Interviewer: A phenylalanine stands out from one helix of this target, a DUF2383 domain-containing protein from Vibrio, and a 79-residue minibinder is modelled over it.

The target sequence is: MSNQNILSIVNLIKSGNIIYERAISNIKSDKMKNNLFDIYTVKKCAELKLRSLTYYAKNQQDEIPASYTINARERCIEAEEKNGTSNEDLYLMHLEGVEKKIISDIESLLTTTPNLEGKNKLQKVKNEMENCRDQIHRMREH

The starting binder is: EEEEELEELEEEFLRLLEEAADGDDDEAQEAALDKLARPFRKMFQKIADGGDDDDSSDDFDRILQRFERQVPIFERAIN

Modelled complex:
Amino acid sequence: MSNQNILSIVNLIKSGNIIYERAISNIKSDKMKNNLFDIYTVKKCAELKLRSLTYYAKNQQDEIPASYTINARERCIEAEEKNGTSNEDLYLMHLEGVEKKIISDIESLLTTTPNLEGKNKLQKVKNEMENCRDQIHRMREH
Amino acid sequence: EEEEELEELEEEFLRLLEEAADGDDDEAQEAALDKLARPFRKMFQKIADGGDDDDSSDDFDRILQRFERQVPIFERAIN
């Protein structure tokens, strides 16, 4: 099983967390900030759970490839150039997209690696990310 | 008032570190990590319930920054 697959998922979660942090700081709605923080804490916990699955990811706490941080910051800049409801929806759109990608990558790893060590933990994290995606989607349907 | 809440967070954090250090399995460590997040979620909810003014944004930023600093410390303690 490739350590690179789990590491890339961890990096996706970390890059998405950059967007959560900026959204919580910049979105005006206190209710929205609170909802996003609840989701953000689940994301941080999931990051730590996945890092325990591989030695390599466990040792890369604060460093991710620059492409991940650049992509996250570009998404934040796009949202920050809008005002009001458009600003919030653009943040939520990017967050939902990251969640979908994380879920897809976990599912791919689970289906292509039949004797994957830590499969139960990875499945649990996938379920948590699906809940996060659904919460973001519900926030968008306002 | 806010300083007292932050001191309570530090005390809770130290207690959670002791629980995490005592736990040798993944489930105990996951539970401790979830407990780490709980006081911050409560503070966020309290600000959201009580404030509709511009000062609430600074309060959210301070709590967010505090949470972001605590997670890496917790990670080092359990690794």

What are your answers based on?

Designer: Every structure and every effect on binding is a computational prediction, not a measurement. Mutations are always in the binder, and each trial is compared with the best design so far.

Interviewer: Take F to L at position 60, in helix 4, where the ring rests on target D30 and K33. Would that strengthen the grip?

Designer: No, the predicted grip is far weaker, with no reliable placement of the binder. Leucine probably cannot replace the ring's broad face.

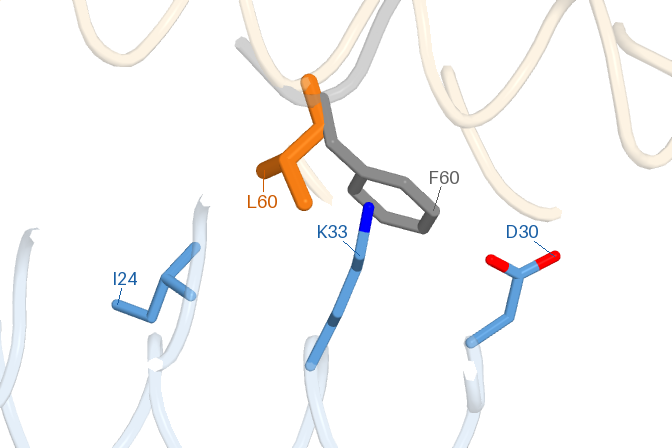
F to L at position 60 near target I24, D30 and K33, with the old side chain gray, the new one orange and target residues blue. The close-ups each come from a single predicted structure, whose polar contacts are dashed; only those that persist from model to model count as bonds in the text.

Interviewer: F44, in helix 3, lies against target I24, K33, N34 and F37. How does F to E at position 44 stack up?

Designer: Far behind in predicted binding, with no dependable pose. Burying a charge against I24 and F37 is likely costly.

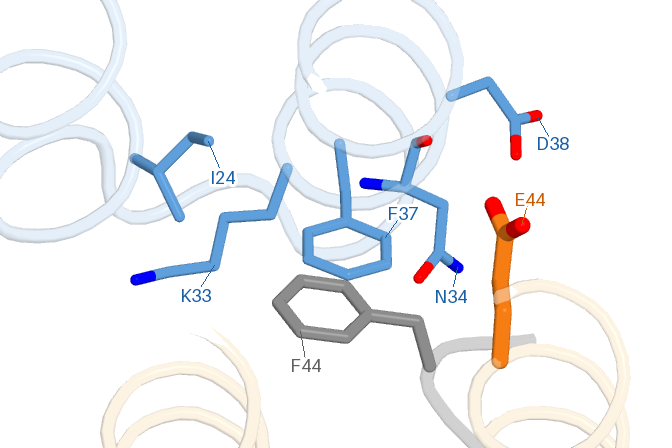
F to E at position 44, with target I24, K33, N34 and F37.

Interviewer: E75 touches target L48 and forms a salt bridge with R51, though it sits near E47. Is binding worse or better with E to R at position 75?

Designer: Much worse, most likely, and the pose becomes uncertain. Arginine presumably turns attraction to R51 into repulsion.

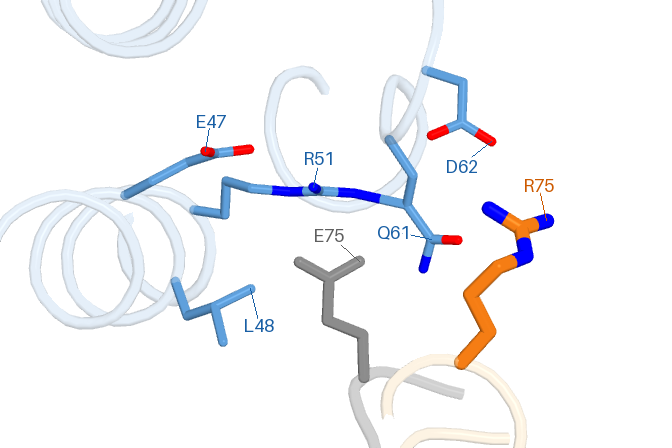
E to R at position 75, overlaid on the earlier pose, with target E47, L48 and R51.

Interviewer: Now D to E at position 26, F to Y at position 44 and V to M at position 71. D26 pairs with target K121, F44 meets the patch around I24, and V71 touches target K44. Would these hurt?

Designer: Yes, they're predicted to hurt badly. The binder has no clear placement, and this trial cannot separate the mutations.

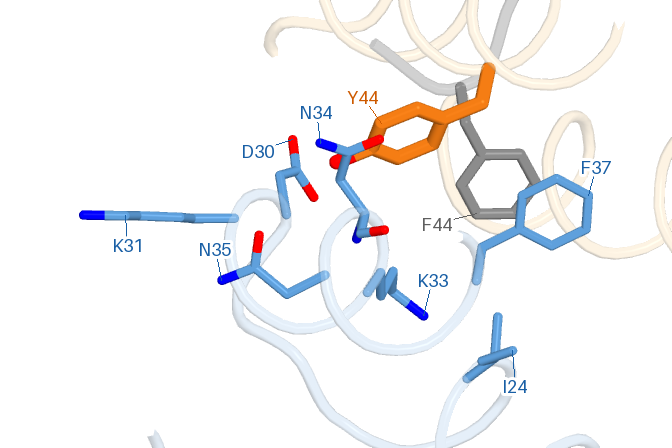
F to Y at position 44, overlaid on the earlier pose, with target I24, K33, N34 and F37.

Interviewer: Does E to N at position 75, the partner of target R51, damage the interface?

Designer: Yes, binding likely suffers greatly, with no trustworthy pose. A neutral residue fares poorly too, suggesting that the acid's charge or reach matters.

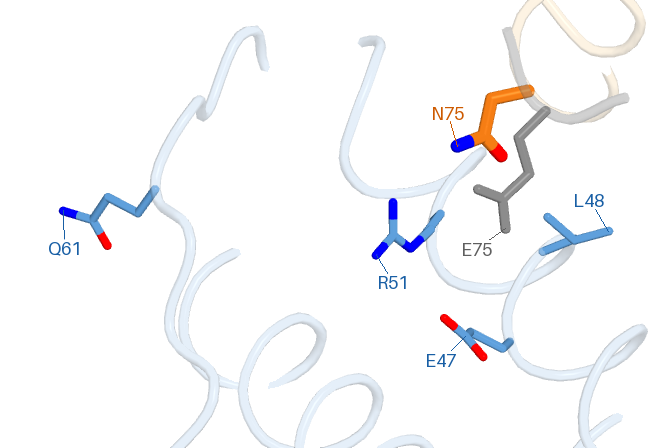
E to N at position 75, with target E47, L48 and R51.

Interviewer: Consider D to E at position 26, Q to E at position 29 and F to Y at position 40. D26 pairs with target K121, Q29 has no consistent partner, and F40 leans on target F37. Would these strengthen the grip?

Designer: Yes, predicted binding is far stronger, and this becomes the best design so far. Binder Y40 stays on target F37, E26 grazes target K121, and E29 brushes target S52 and K121. Extra negative charge may suit this lysine-rich area, but no mutation can be credited individually.

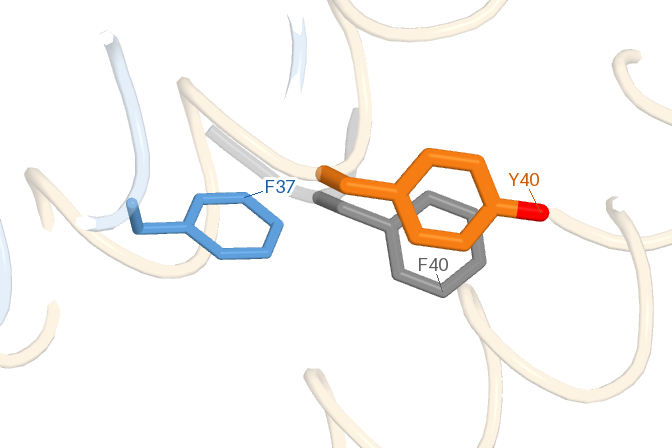
F to Y at position 40, with target F37.

Interviewer: Next are E to A at position 30, L to F at position 33 and A to M at position 48. E30 bridges to target K121 and K124, L33 touches target L48 and K49, and A48 touches target N34. How does that stack up?

Designer: Behind, by prediction. Binder F33 meets target K44, C45 and L48, and M48 reaches target D30, K31 and N34. But A30 cannot form salt bridges, and binder D34 loses its bridge to target K49. Those losses may outweigh the added packing.

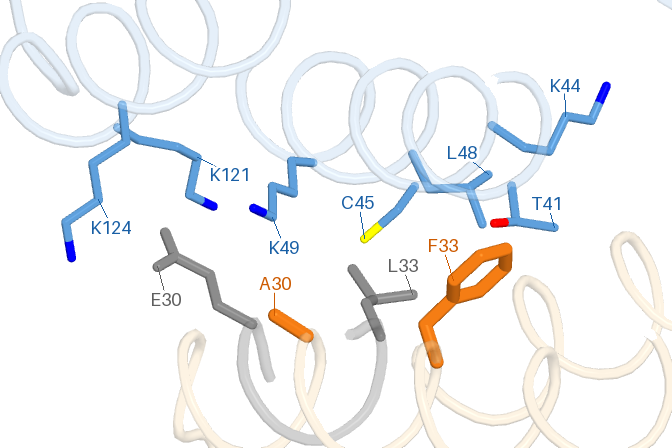
L to F at position 33 and E to A at position 30, with target C45, L48, K49, K121 and K124.

Interviewer: Take D to T at position 24, Q to S at position 45 and F to L at position 60. D24 has no regular contact, Q45 hydrogen-bonds to target N34, and F60 covers target D30 and K33. Worse or better?

Designer: Much worse, most likely, with no settled pose. Leucine at 60 may be enough to explain it, given its earlier result.

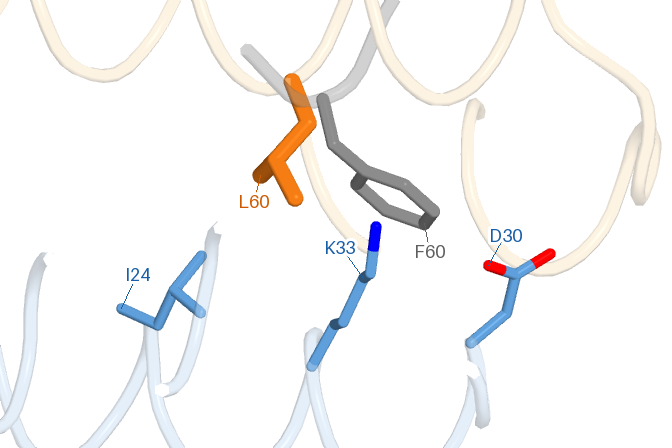
F to L at position 60, with target I24, D30 and K33.

Interviewer: Binder A37 sits in a loop against target T41. Would A to T at position 37 hurt?

Designer: Yes, it's predicted to hurt. Threonine still touches T41, but nearby salt bridges rearrange: binder E30 trades target K121 for K49, which binder D34 loses. The branched side chain may nudge the neighbouring helix.

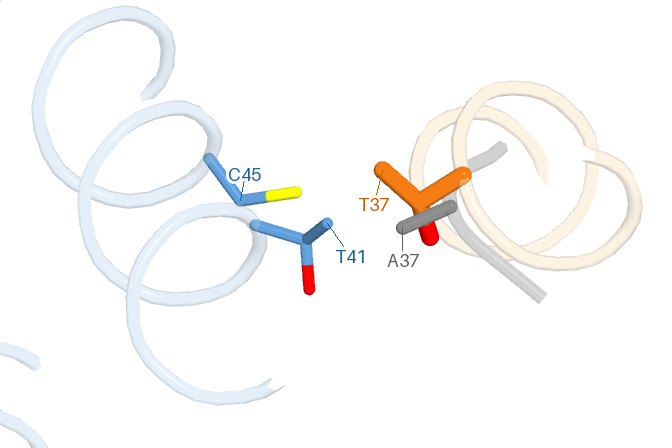
A to T at position 37, with target T41 and C45.

Interviewer: F44 now contacts target I24, K33 and F37. Does F to Y at position 44, alone, damage the interface?

Designer: Yes, binding likely suffers greatly. Tyrosine keeps those neighbours and adds target N34, so the contacts don't explain it. Perhaps the hydroxyl is poorly accommodated.

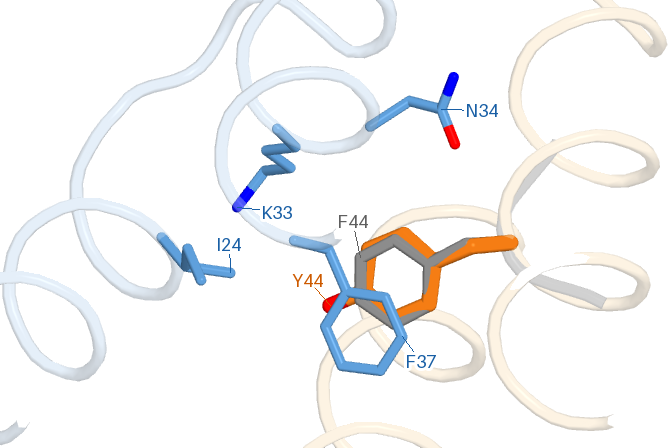
F to Y at position 44, with target I24, K33, N34 and F37.

Interviewer: F67 nestles among target F37, Y40, T41 and K44. Would F to Y at position 67 strengthen the grip?

Designer: No, the predicted grip is far weaker and the placement unreliable. This enclosed spot may offer a hydroxyl neither room nor a partner.

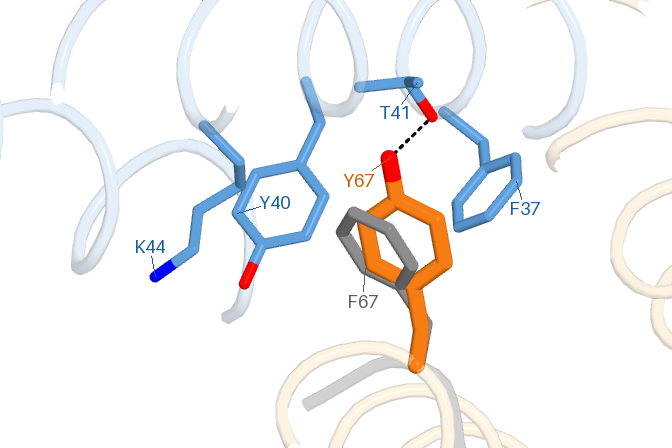
F to Y at position 67, with target F37, Y40, T41 and K44.

Interviewer: I78 rests on target L48. How does I to K at position 78 stack up?

Designer: Far behind in the prediction, without a credible pose. Lysine probably spoils a hydrophobic contact and brings positive charge to an already basic region.

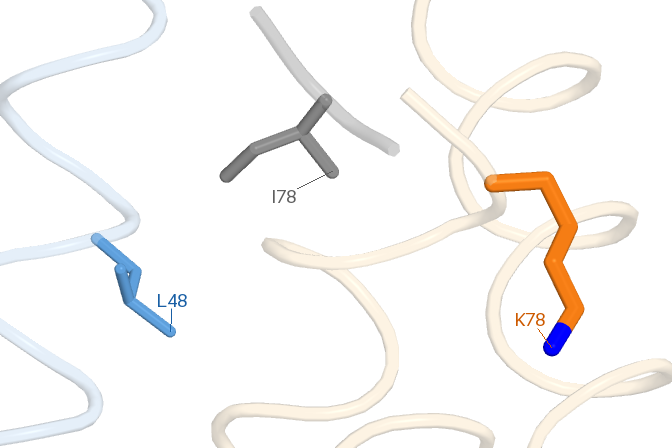
I to K at position 78, overlaid on the earlier pose, with target L48.

Interviewer: What about A to G at position 37, the loop residue against target T41? Worse or better?

Designer: Better, most likely, and it is carried forward as the best design so far. Glycine only skims T41. Since threonine ranks below alanine, less bulk or more backbone freedom may help the loop settle.

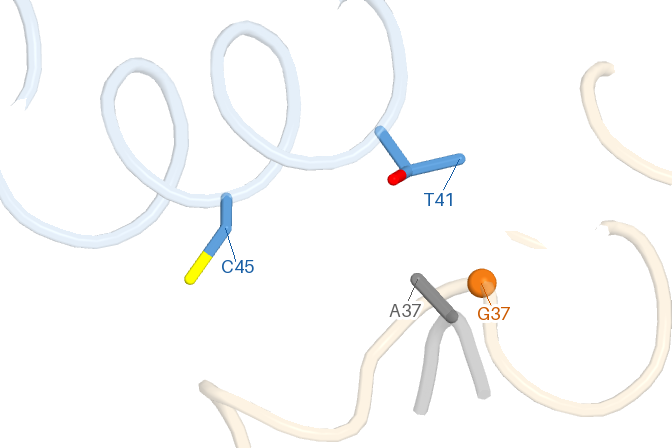
A to G at position 37, with target T41 and C45.

Interviewer: Combine L to I at position 33, F to Y at position 44 and E to R at position 75. L33 touches target L48 and K49, F44 adjoins target F37, and E75 pairs with target R51. Would that hurt?

Designer: Yes, it's predicted to hurt severely, leaving the pose unresolved. The mutations at 44 and 75 each fare poorly alone, so this says little about isoleucine at 33.

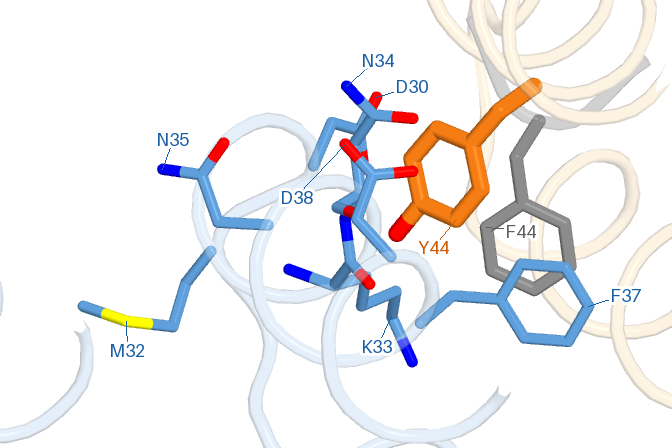
F to Y at position 44, overlaid on the earlier pose, with target K33, N34 and F37.

Interviewer: Take Y to F at position 40, F to I at position 44 and F to Y at position 60. The first two rings touch target F37, and F60 touches target D30 and K33. Does this damage the interface?

Designer: Yes, binding likely suffers greatly, and no firm pose emerges. Losing the ring at 44 is a plausible cause, but it isn't isolated.

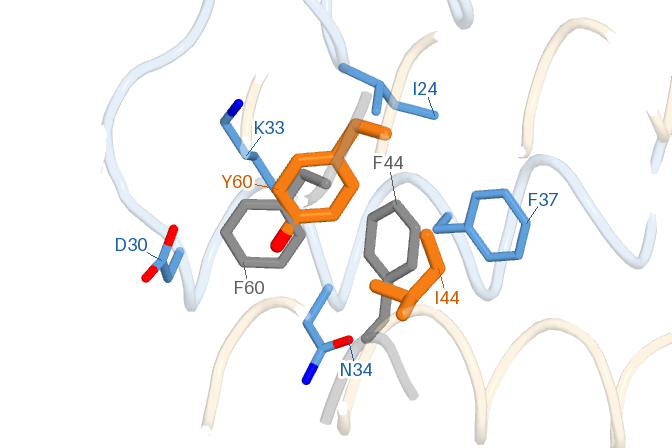
F to Y at position 60 and F to I at position 44, with target I24, D30, K33 and F37.

Interviewer: In this design, E75 lies on target L48 and bridges to R51. Would E to R at position 75, alone, strengthen the grip?

Designer: No, predicted binding is again far weaker, with an uncertain pose. The gains elsewhere apparently cannot offset facing R51 with another arginine.

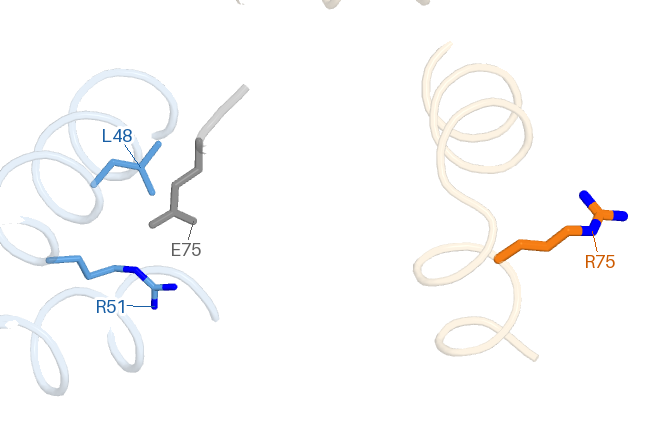
E to R at position 75, overlaid on the earlier pose, with target L48 and R51.

Interviewer: L64 fits against target I24, F37 and Y40. How does L to E at position 64 stack up?

Designer: Far behind in predicted binding. The binder shifts, with E64 bridging to target K44 but lying near target E21, and binder F44 leaves target I24. A new salt bridge apparently cannot repay the lost hydrophobic packing.

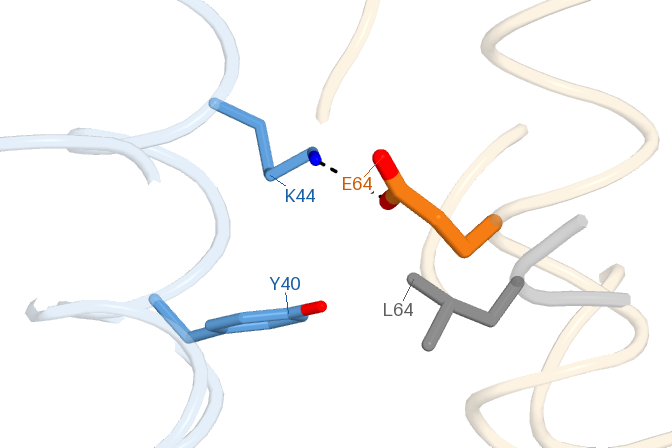
L to E at position 64, with the old binder overlaid on the new pose, beside target Y40 and K44.

Interviewer: Which design is best overall?

Designer: The one carrying D to E at position 26, Q to E at position 29, A to G at position 37 and F to Y at position 40. Its predicted binding is far better than the start's, with a confidently modelled interface.

Its sequence is: EEEEELEELEEEFLRLLEEAADGDDEEAEEAALDKLGRPYRKMFQKIADGGDDDDSSDDFDRILQRFERQVPIFERAIN

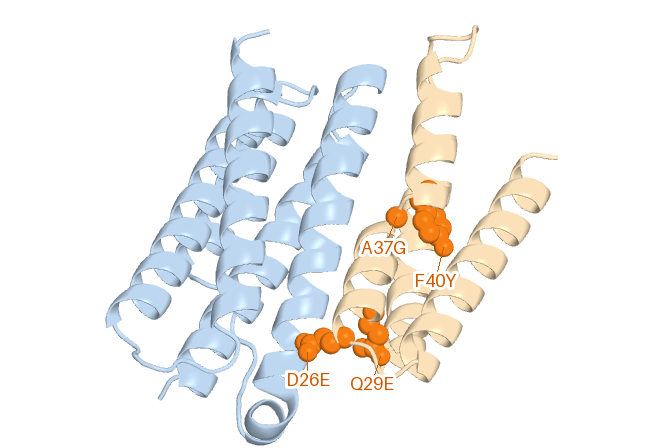
The whole final complex, with the target pale blue, the binder pale orange and side chains that differ from the start as orange spheres.

Interviewer: What does this target want from a binder?

Designer: The predictions favor a hydrophobic core around target F37, I24 and Y40, supplied by binder F44, L64 and F67, with F60 alongside and an aromatic ring at 40. Binder L33 and I78 suit target L48, and Q45 hydrogen-bonds to target N34.

At the rim they favor acids: binder E75 for target R51, and E26, E30 and D34 for target K121, K124 and K49. Glycine is preferred at binder position 37.

They disfavor charge at binder positions 44, 64 and 78, tyrosine at 44 or 67, leucine at 60, threonine at 37 and loss of the acid at 75.